# A helical minibinder against complement C1q-like protein 2

The target was complement C1q-like protein 2 from Ovalentaria, a group of bony fishes. The site lay on a set of β-strands and their adjoining loops, where exposed hydrophobic side chains mixed with polar and charged groups.

Target sequence: MKRTGIFPSLLLICSLSAAQLQADSDNKIISHLKQTESQVGEAGNLSEHQQTCTQDINAVLREMSASLAGLKVEVKYLQRDNEAKAKKLELLKQQFQAKAEELEVLKQQHQVQAGELITVKAMANITENQVEALRREGEVKRVAFSASLLASGSGTIGPFNAQTPLVFRHVVANIGNAYNPQTGFFIAPVKGAYHFEVYIYGAGHPSHPTGAALFKNGEHIFIAYHHVINSWTNAANGVTLLLKIGDVVFLRQWQNSRISDSQNHHTTFSGHLLFTM

Starting binder, 94 residues: DEDLTEEEKEEEKLLKDLSAELGLELMALAGNADDPEEAKRYEKYAFAFHRVANNPAFIPLAIEDFQEALAEAEAKGASPDMIRKIKEALRLSQ

Here is the predicted structure of the unmutated complex.
Amino acid sequence: MKRTGIFPSLLLICSLSAAQLQADSDNKIISHLKQTESQVGEAGNLSEHQQTCTQDINAVLREMSASLAGLKVEVKYLQRDNEAKAKKLELLKQQFQAKAEELEVLKQQHQVQAGELITVKAMANITENQVEALRREGEVKRVAFSASLLASGSGTIGPFNAQTPLVFRHVVANIGNAYNPQTGFFIAPVKGAYHFEVYIYGAGHPSHPTGAALFKNGEHIFIAYHHVINSWTNAANGVTLLLKIGDVVFLRQWQNSRISDSQNHHTTFSGHLLFTM
Amino acid sequence: DEDLTEEEKEEEKLLKDLSAELGLELMALAGNADDPEEAKRYEKYAFAFHRVANNPAFIPLAIEDFQEALAEAEAKGASPDMIRKIKEALRLSQ
């Protein structure tokens, strides 16, 4: 039976007896009914019933008020807890947004650096290929020789009445095979700038100088020359020449001169390529 | 080079040795010539043979001077041995 209306509820509260109340109210009502049963006299029944009913209503009202106070405290605690969580959530949201902005800046920086790295790698590959090409070019165009006058032993050459080709027979180096020790001729294998040096040694003589001249294609370029009477002396000279392929460079002993050499290799003819043109 | 047969290497060596010999002979002829223009021609021929003696790759630069040297040697009645050497050098250069 659904009990509807204020009057049945008030009648239930006013008619509270030990045998007629619900679970929680029943325990309090049972305790009240035990006290009421012991205090019910013969002449005062209506006054006791009204007083017992009023006391039962007040006990229920006190219980409801205590429960309401407890609920108010619990609601207030939950509100404070919710406010604390909302504040923590807002702070976390701000931290996440700051991290997201920082990540975006780092992504942009990384993209710039990745582009720069690609450019640097491309430049490094170009440079490496250029270095390899220069290395190979340098290997193919290696031209250098040095030779001393006498193949072995010690001695003096000349004098001769005319300028006489000199053959340097002891080869120290002949890289590129441009010098021929059978003929004494250097022949330029490539167009370029070449450097030549001559060192001549002589014993000294009253009537015979020490001299050798460098020729290019039969044209006189320079002389290395001295004349001392009675002393061993060196003379030297050198030149840089622009040569074409097949240009001939060689030495002639100067007329009426004497040139000396020994196992110490005093008298030398040397040349090398500086660079191609 | 590494691609040459043993026969081709022997012919290259023969050409180089013959050219060195002819080059030295022609330099000596240039030094003994009384006519300055004759001396210059002999020197030019000697340089041509010296180029080939150093490297047969110079044959294209030298071949005309070899032909001129032969023609002058025949016209002047040079030794049969010299004429034979020049002819042999020309044969090996072609």

The structures and binding changes described here all came from computational prediction, with nothing measured at the bench. Each step mutated the reference, meaning the best design up to that point, and was judged against it.

## Helix 2 and its neighbours

H50L+R51W was likely a setback. In binder helix 2, Leu50 kept the histidine's contacts with target Thr183 and Phe185. Trp51 retained target Ile187 and a hydrogen bond to the Gly246 backbone, but no longer lay against that glycine. Binder Ala53 gained a backbone hydrogen bond to target Asn180, while binder Phe47 lost target Gly218 and binder Asn54 lost its bond to the target Phe185 backbone. The binder may have shifted, though neither mutation could be singled out.

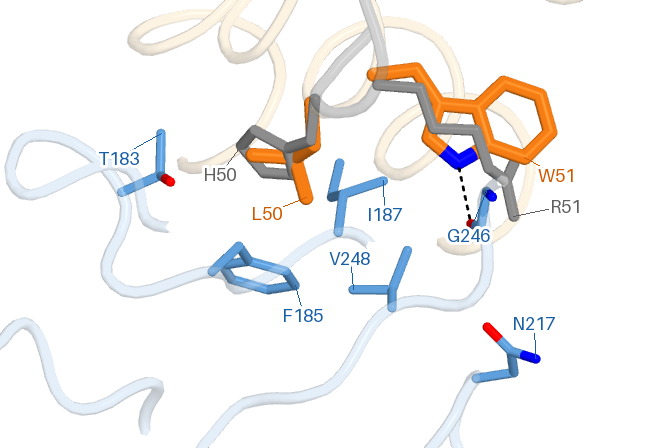
H50L+R51W near target Thr183, Phe185, Ile187 and Gly246, with old side chains in gray, new ones in orange and target residues in blue. These views use one predicted model apiece and draw its polar contacts as dashes; the text goes by what most predictions agree on, which may be fewer bonds.

With A20E+A53L, the modelled complex seemed more loosely bound. Both alanines, in helices 1 and 2 respectively, had only grazed the target loop spanning Asn180 to Thr183, and their replacements did little more. However, binder Asn54 lost its hydrogen bonds to target Asn180 and the backbones of Ala178 and Phe185. Extra bulk beside this loop perhaps displaced the polar network.

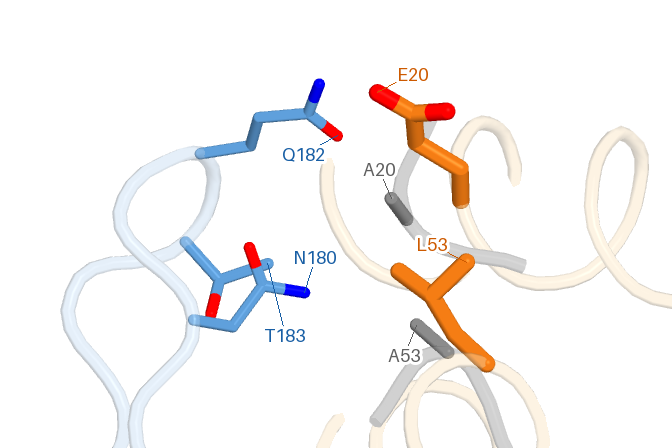
A20E+A53L beside target Asn180, Gln182 and Thr183.

Swapping in A20L+R51E was predicted to leave a much weaker binder, which could no longer be placed reliably on the target. Binder Arg51 had lain along target Ile187 and hydrogen-bonded to the Gly246 backbone. Glutamate is shorter and cannot donate to a backbone carbonyl, a plausible explanation, although Leu20 may also have contributed.

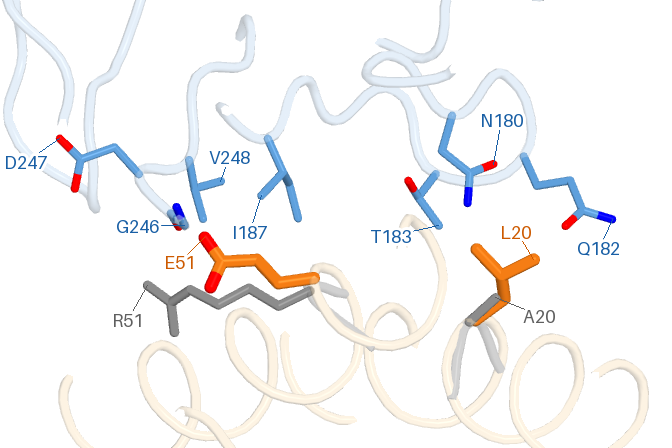
A20L+R51E laid onto the earlier design's pose, near target Gln182, Thr183, Ile187 and Gly246.

Per the model, E43L probably lowered affinity sharply, and the docking became uncertain. Glu43, in binder helix 2, had formed a salt bridge with target Arg252. Leucine offered that arginine no charged partner, and since the mutation came alone, it suggested that the ion pair anchored the interface.

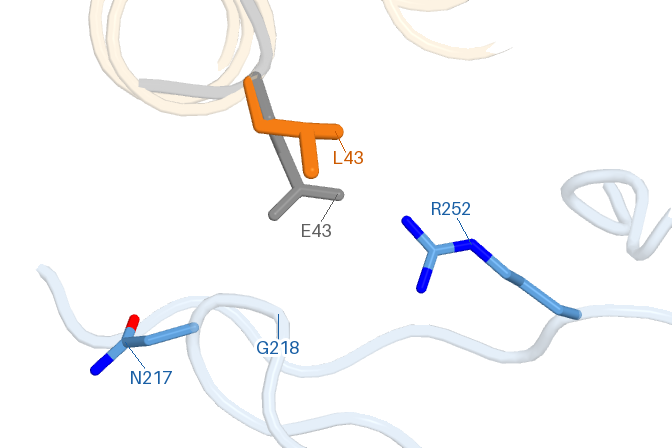
E43L laid onto the earlier design's pose, with target Asn217, Gly218 and Arg252.

## Helix 3 and the Gly246 edge

The bottom line on I63R was that predicted binding was essentially unaffected. Neither isoleucine nor arginine at this helix 3 position made lasting contact with the target, which presumably explained why a new charge mattered so little.

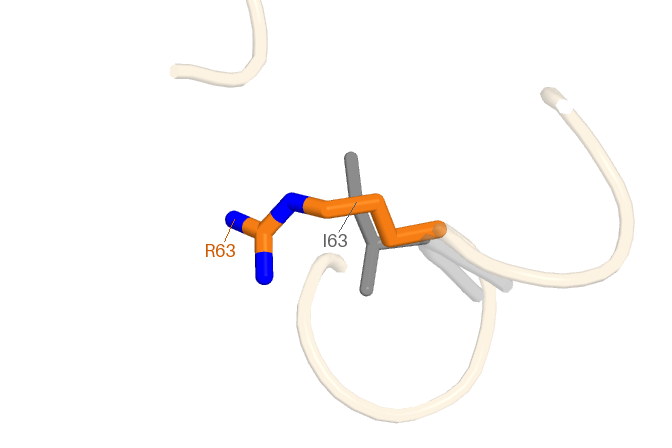
I63R, with no target residue close enough to be drawn.

R51H+F58H was likely a severe setback, with no dependable binding geometry. Binder Phe58, in helix 3, had covered target Ile187, Ile245 and Gly246 alongside binder Arg51. Histidine lacks the reach of arginine and is more polar than phenylalanine, so either mutation could have compromised this patch.

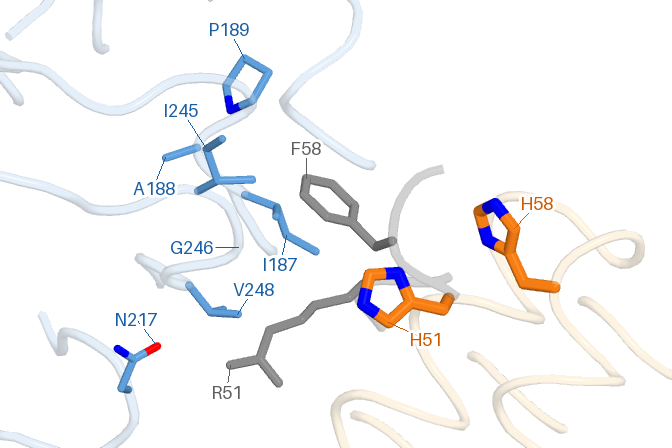
R51H+F58H near target Ile187, Ile245 and Gly246.

With L61M, the predicted complex seemed more tightly bound, and this variant became the reference. Leu61 in binder helix 3 had only brushed target Ile245, whereas methionine also made light contact with Gly246. Its longer, flexible chain may have fitted this edge better, though the added contact was modest.

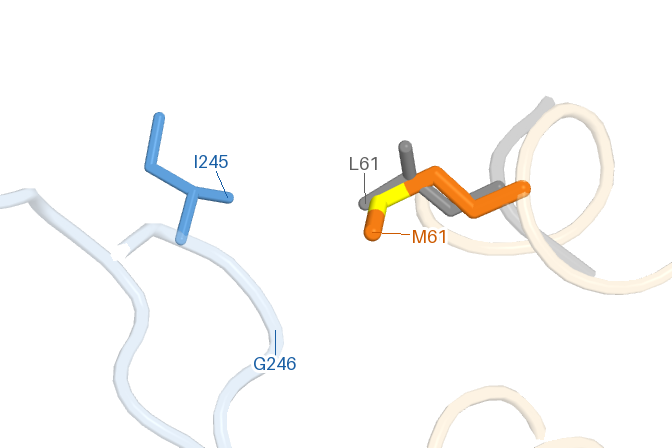
L61M beside target Ile245 and Gly246.

## Around Phe185 and Phe250

Swapping in F47W was expected to leave a far weaker binder, and no convincing placement emerged. Phe47, in binder helix 2, had nestled among target Phe185, Asn217, Gly218, Val248 and Phe250. Tryptophan preserved the aromatic character, but its larger ring system was probably too much for the space.

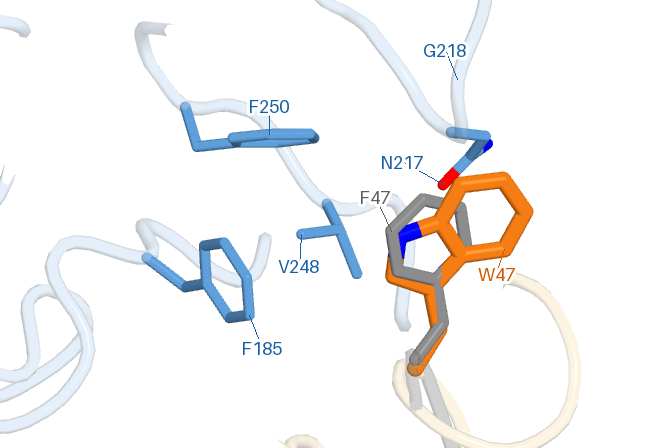
F47W among target Phe185, Asn217, Gly218, Val248 and Phe250.

Per the model, L24I+E43A probably reduced affinity drastically, leaving the binder's position unresolved. Leu24 in binder helix 1 had rested against target Thr183, and the effect of isoleucine there could not be separated out. Alanine at 43 removed the charge facing target Arg252, echoing E43L.

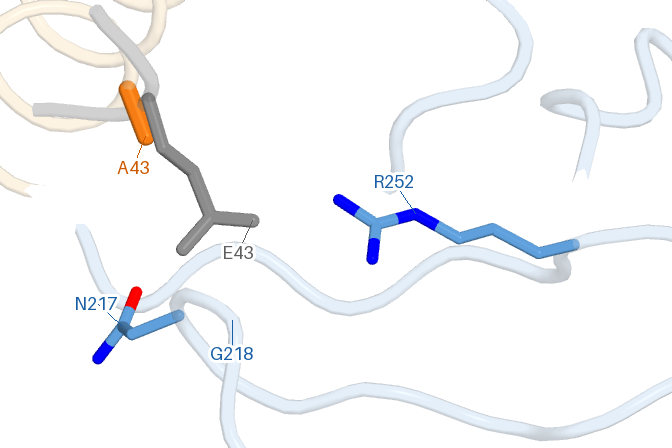
E43A near target Asn217, Gly218 and Arg252.

For M27L, the bottom line was poorer predicted binding. Methionine and leucine at this helix 1 position both met target Pro165, Phe185 and Phe250, so the contacts did not explain the loss. An unbranched chain may simply have conformed better to those rings.

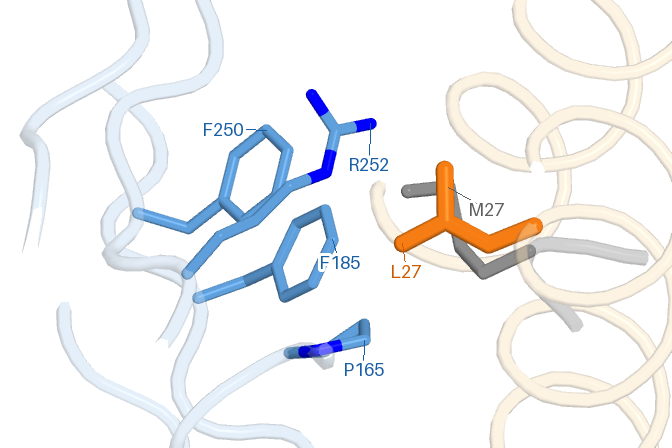
M27L with target Pro165, Phe185, Phe250 and Arg252.

E43Y+F47L was likely a major setback, and the model could not settle on an arrangement. Tyrosine could not reproduce the salt bridge to target Arg252, and leucine offered a smaller, nonplanar surface to target Phe185 and Phe250. With both changed together, the blame could not be divided.

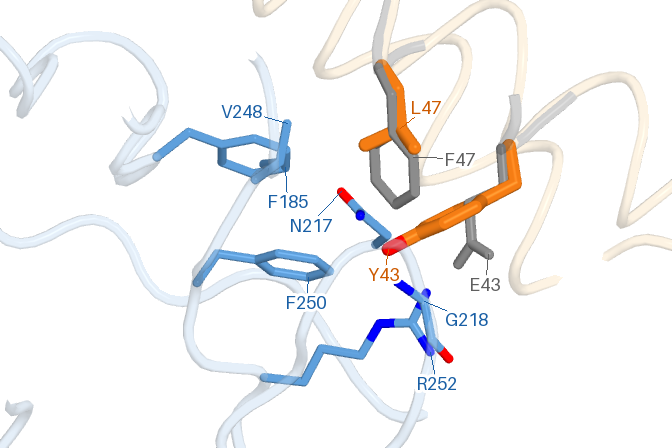
E43Y+F47L near target Phe185, Val248, Phe250 and Arg252.

With R51E+A53Y, the modelled complex seemed far more loosely bound, and its geometry was unreliable. In the reference, binder Arg51 touched target Val248 as well as Ile187 and Gly246. Glutamate again removed its reach and donor groups, while tyrosine added bulk beside target Asn180. Both changes resembled earlier losses, so either could have been responsible.

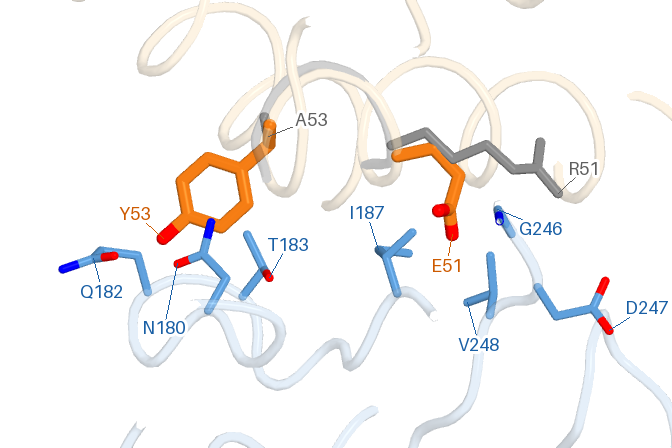
R51E+A53Y laid onto the earlier design's pose, near target Asn180, Ile187, Gly246 and Val248.

Swapping in F47R was predicted to weaken the binder greatly. Arginine stayed against target Asn217 and Val248 and gained a hydrogen bond to the Asn217 backbone, but gave up Phe185, Gly218 and Phe250. Binder Asn54 also lost its bond to the target Phe185 backbone. The new polar contact apparently could not replace aromatic packing.

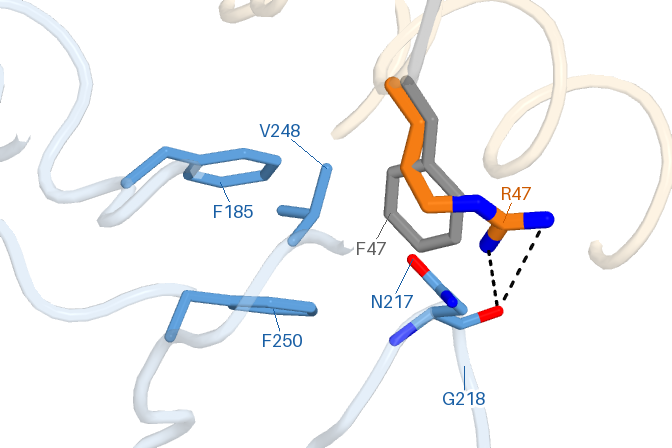
F47R among target Phe185, Asn217, Gly218, Val248 and Phe250.

## The rim and centre of the site

Per the model, L24S+A57K probably boosted affinity, and both mutations passed into the reference. Ser24 gave up the leucine's contact with target Thr183, and binder Met27 slipped off target Pro165. In helix 3, where Ala57 had not engaged the target, lysine reached the Pro189 backbone and made a hydrogen bond. That bond was an appealing explanation, but neither mutation was tested alone.

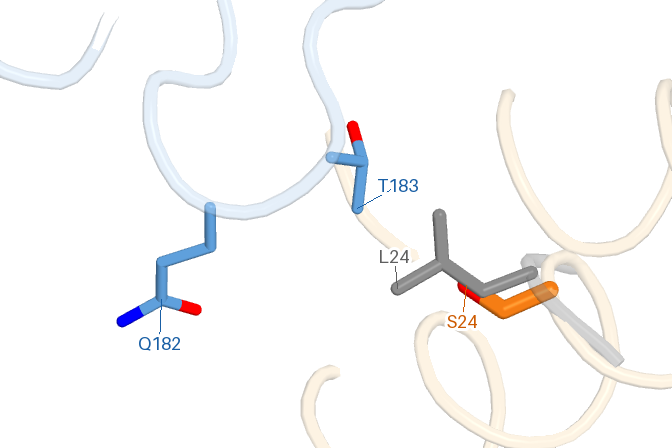
L24S beside target Gln182 and Thr183.

F58L came down to roughly unchanged predicted binding, so the reference kept its phenylalanine. The ring had lain against target Ile187 and Gly246, while leucine only skimmed these and Ile245. A smaller hydrophobic side chain seemed sufficient here.

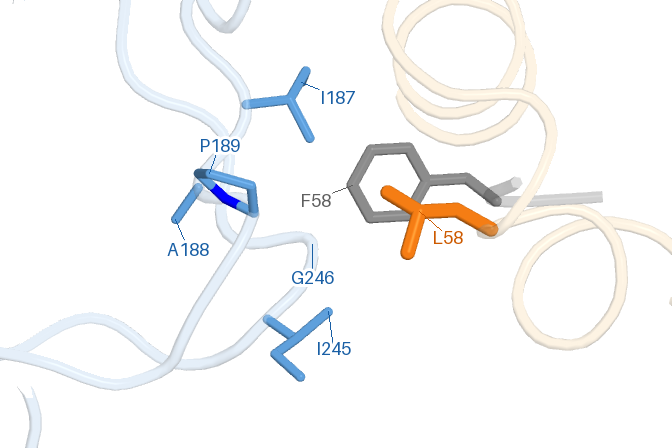
F58L near target Ile187, Pro189, Ile245 and Gly246.

H50M+N55S was likely an improvement, and the pair was carried forward. Met50 met target Thr183 and Phe185 as histidine had, while binder loop position 55 stayed clear of the target with either side chain. Binder Met27 regained target Pro165, although binder Asn54 lost its bond to the target Phe185 backbone. Methionine may have moulded better to the Phe185 ring, but an indirect effect of Ser55 remained possible.

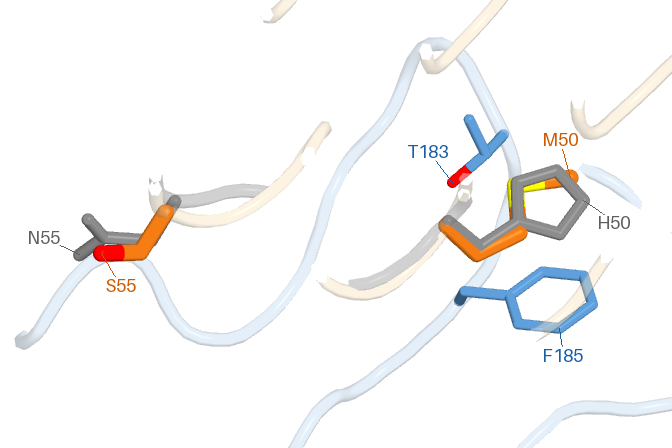
H50M+N55S with target Thr183 and Phe185.

With F47S, the predicted complex seemed much more loosely bound. Serine only grazed target Val248 and lost the ring's other partners. Binder Met27 also lost target Pro165, and binder Arg51 lost target Val248, suggesting that Phe47 had helped seat its neighbours.

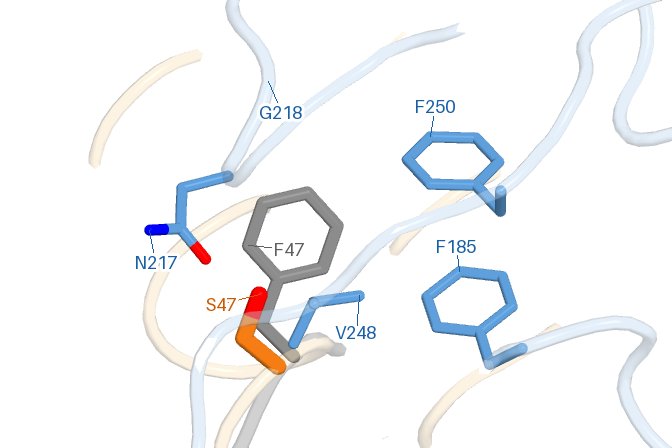
F47S among target Phe185, Asn217, Gly218, Val248 and Phe250.

## What the target wants

The best design carried L24S+H50M+N55S+A57K+L61M. It was predicted to bind far better than the starting design, with a confidently modelled interface.

Final binder: DEDLTEEEKEEEKLLKDLSAELGSELMALAGNADDPEEAKRYEKYAFAFMRVANSPKFIPMAIEDFQEALAEAEAKGASPDMIRKIKEALRLSQ

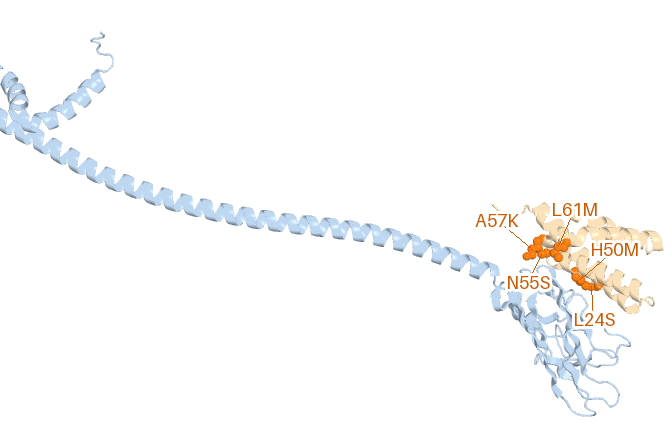
The whole final complex, with the target in pale blue, the binder in pale orange and side chains that differ from the start as orange spheres.

The predictions favored a hydrophobic centre flanked by polar anchors. Binder position 47 needed phenylalanine against target Phe185, Val248 and Phe250, and position 43 needed glutamate opposite target Arg252. Methionine beat leucine at binder positions 27 and 61, and featured at 50 in an improved pair. Position 58 accepted either phenylalanine or leucine.

The favored designs also kept binder Arg51 at the target Gly246 backbone, although it was never mutated alone, and binder Asn54 at target Ala178 and Asn180, although its bond to Phe185 appeared dispensable. Binder Lys57 added a link to the target Pro189 backbone. The predictions argued most clearly against removing the charge at binder position 43 or putting larger, smaller or charged side chains at 47, and more tentatively against replacing Arg51 or adding bulk at 20 and 53.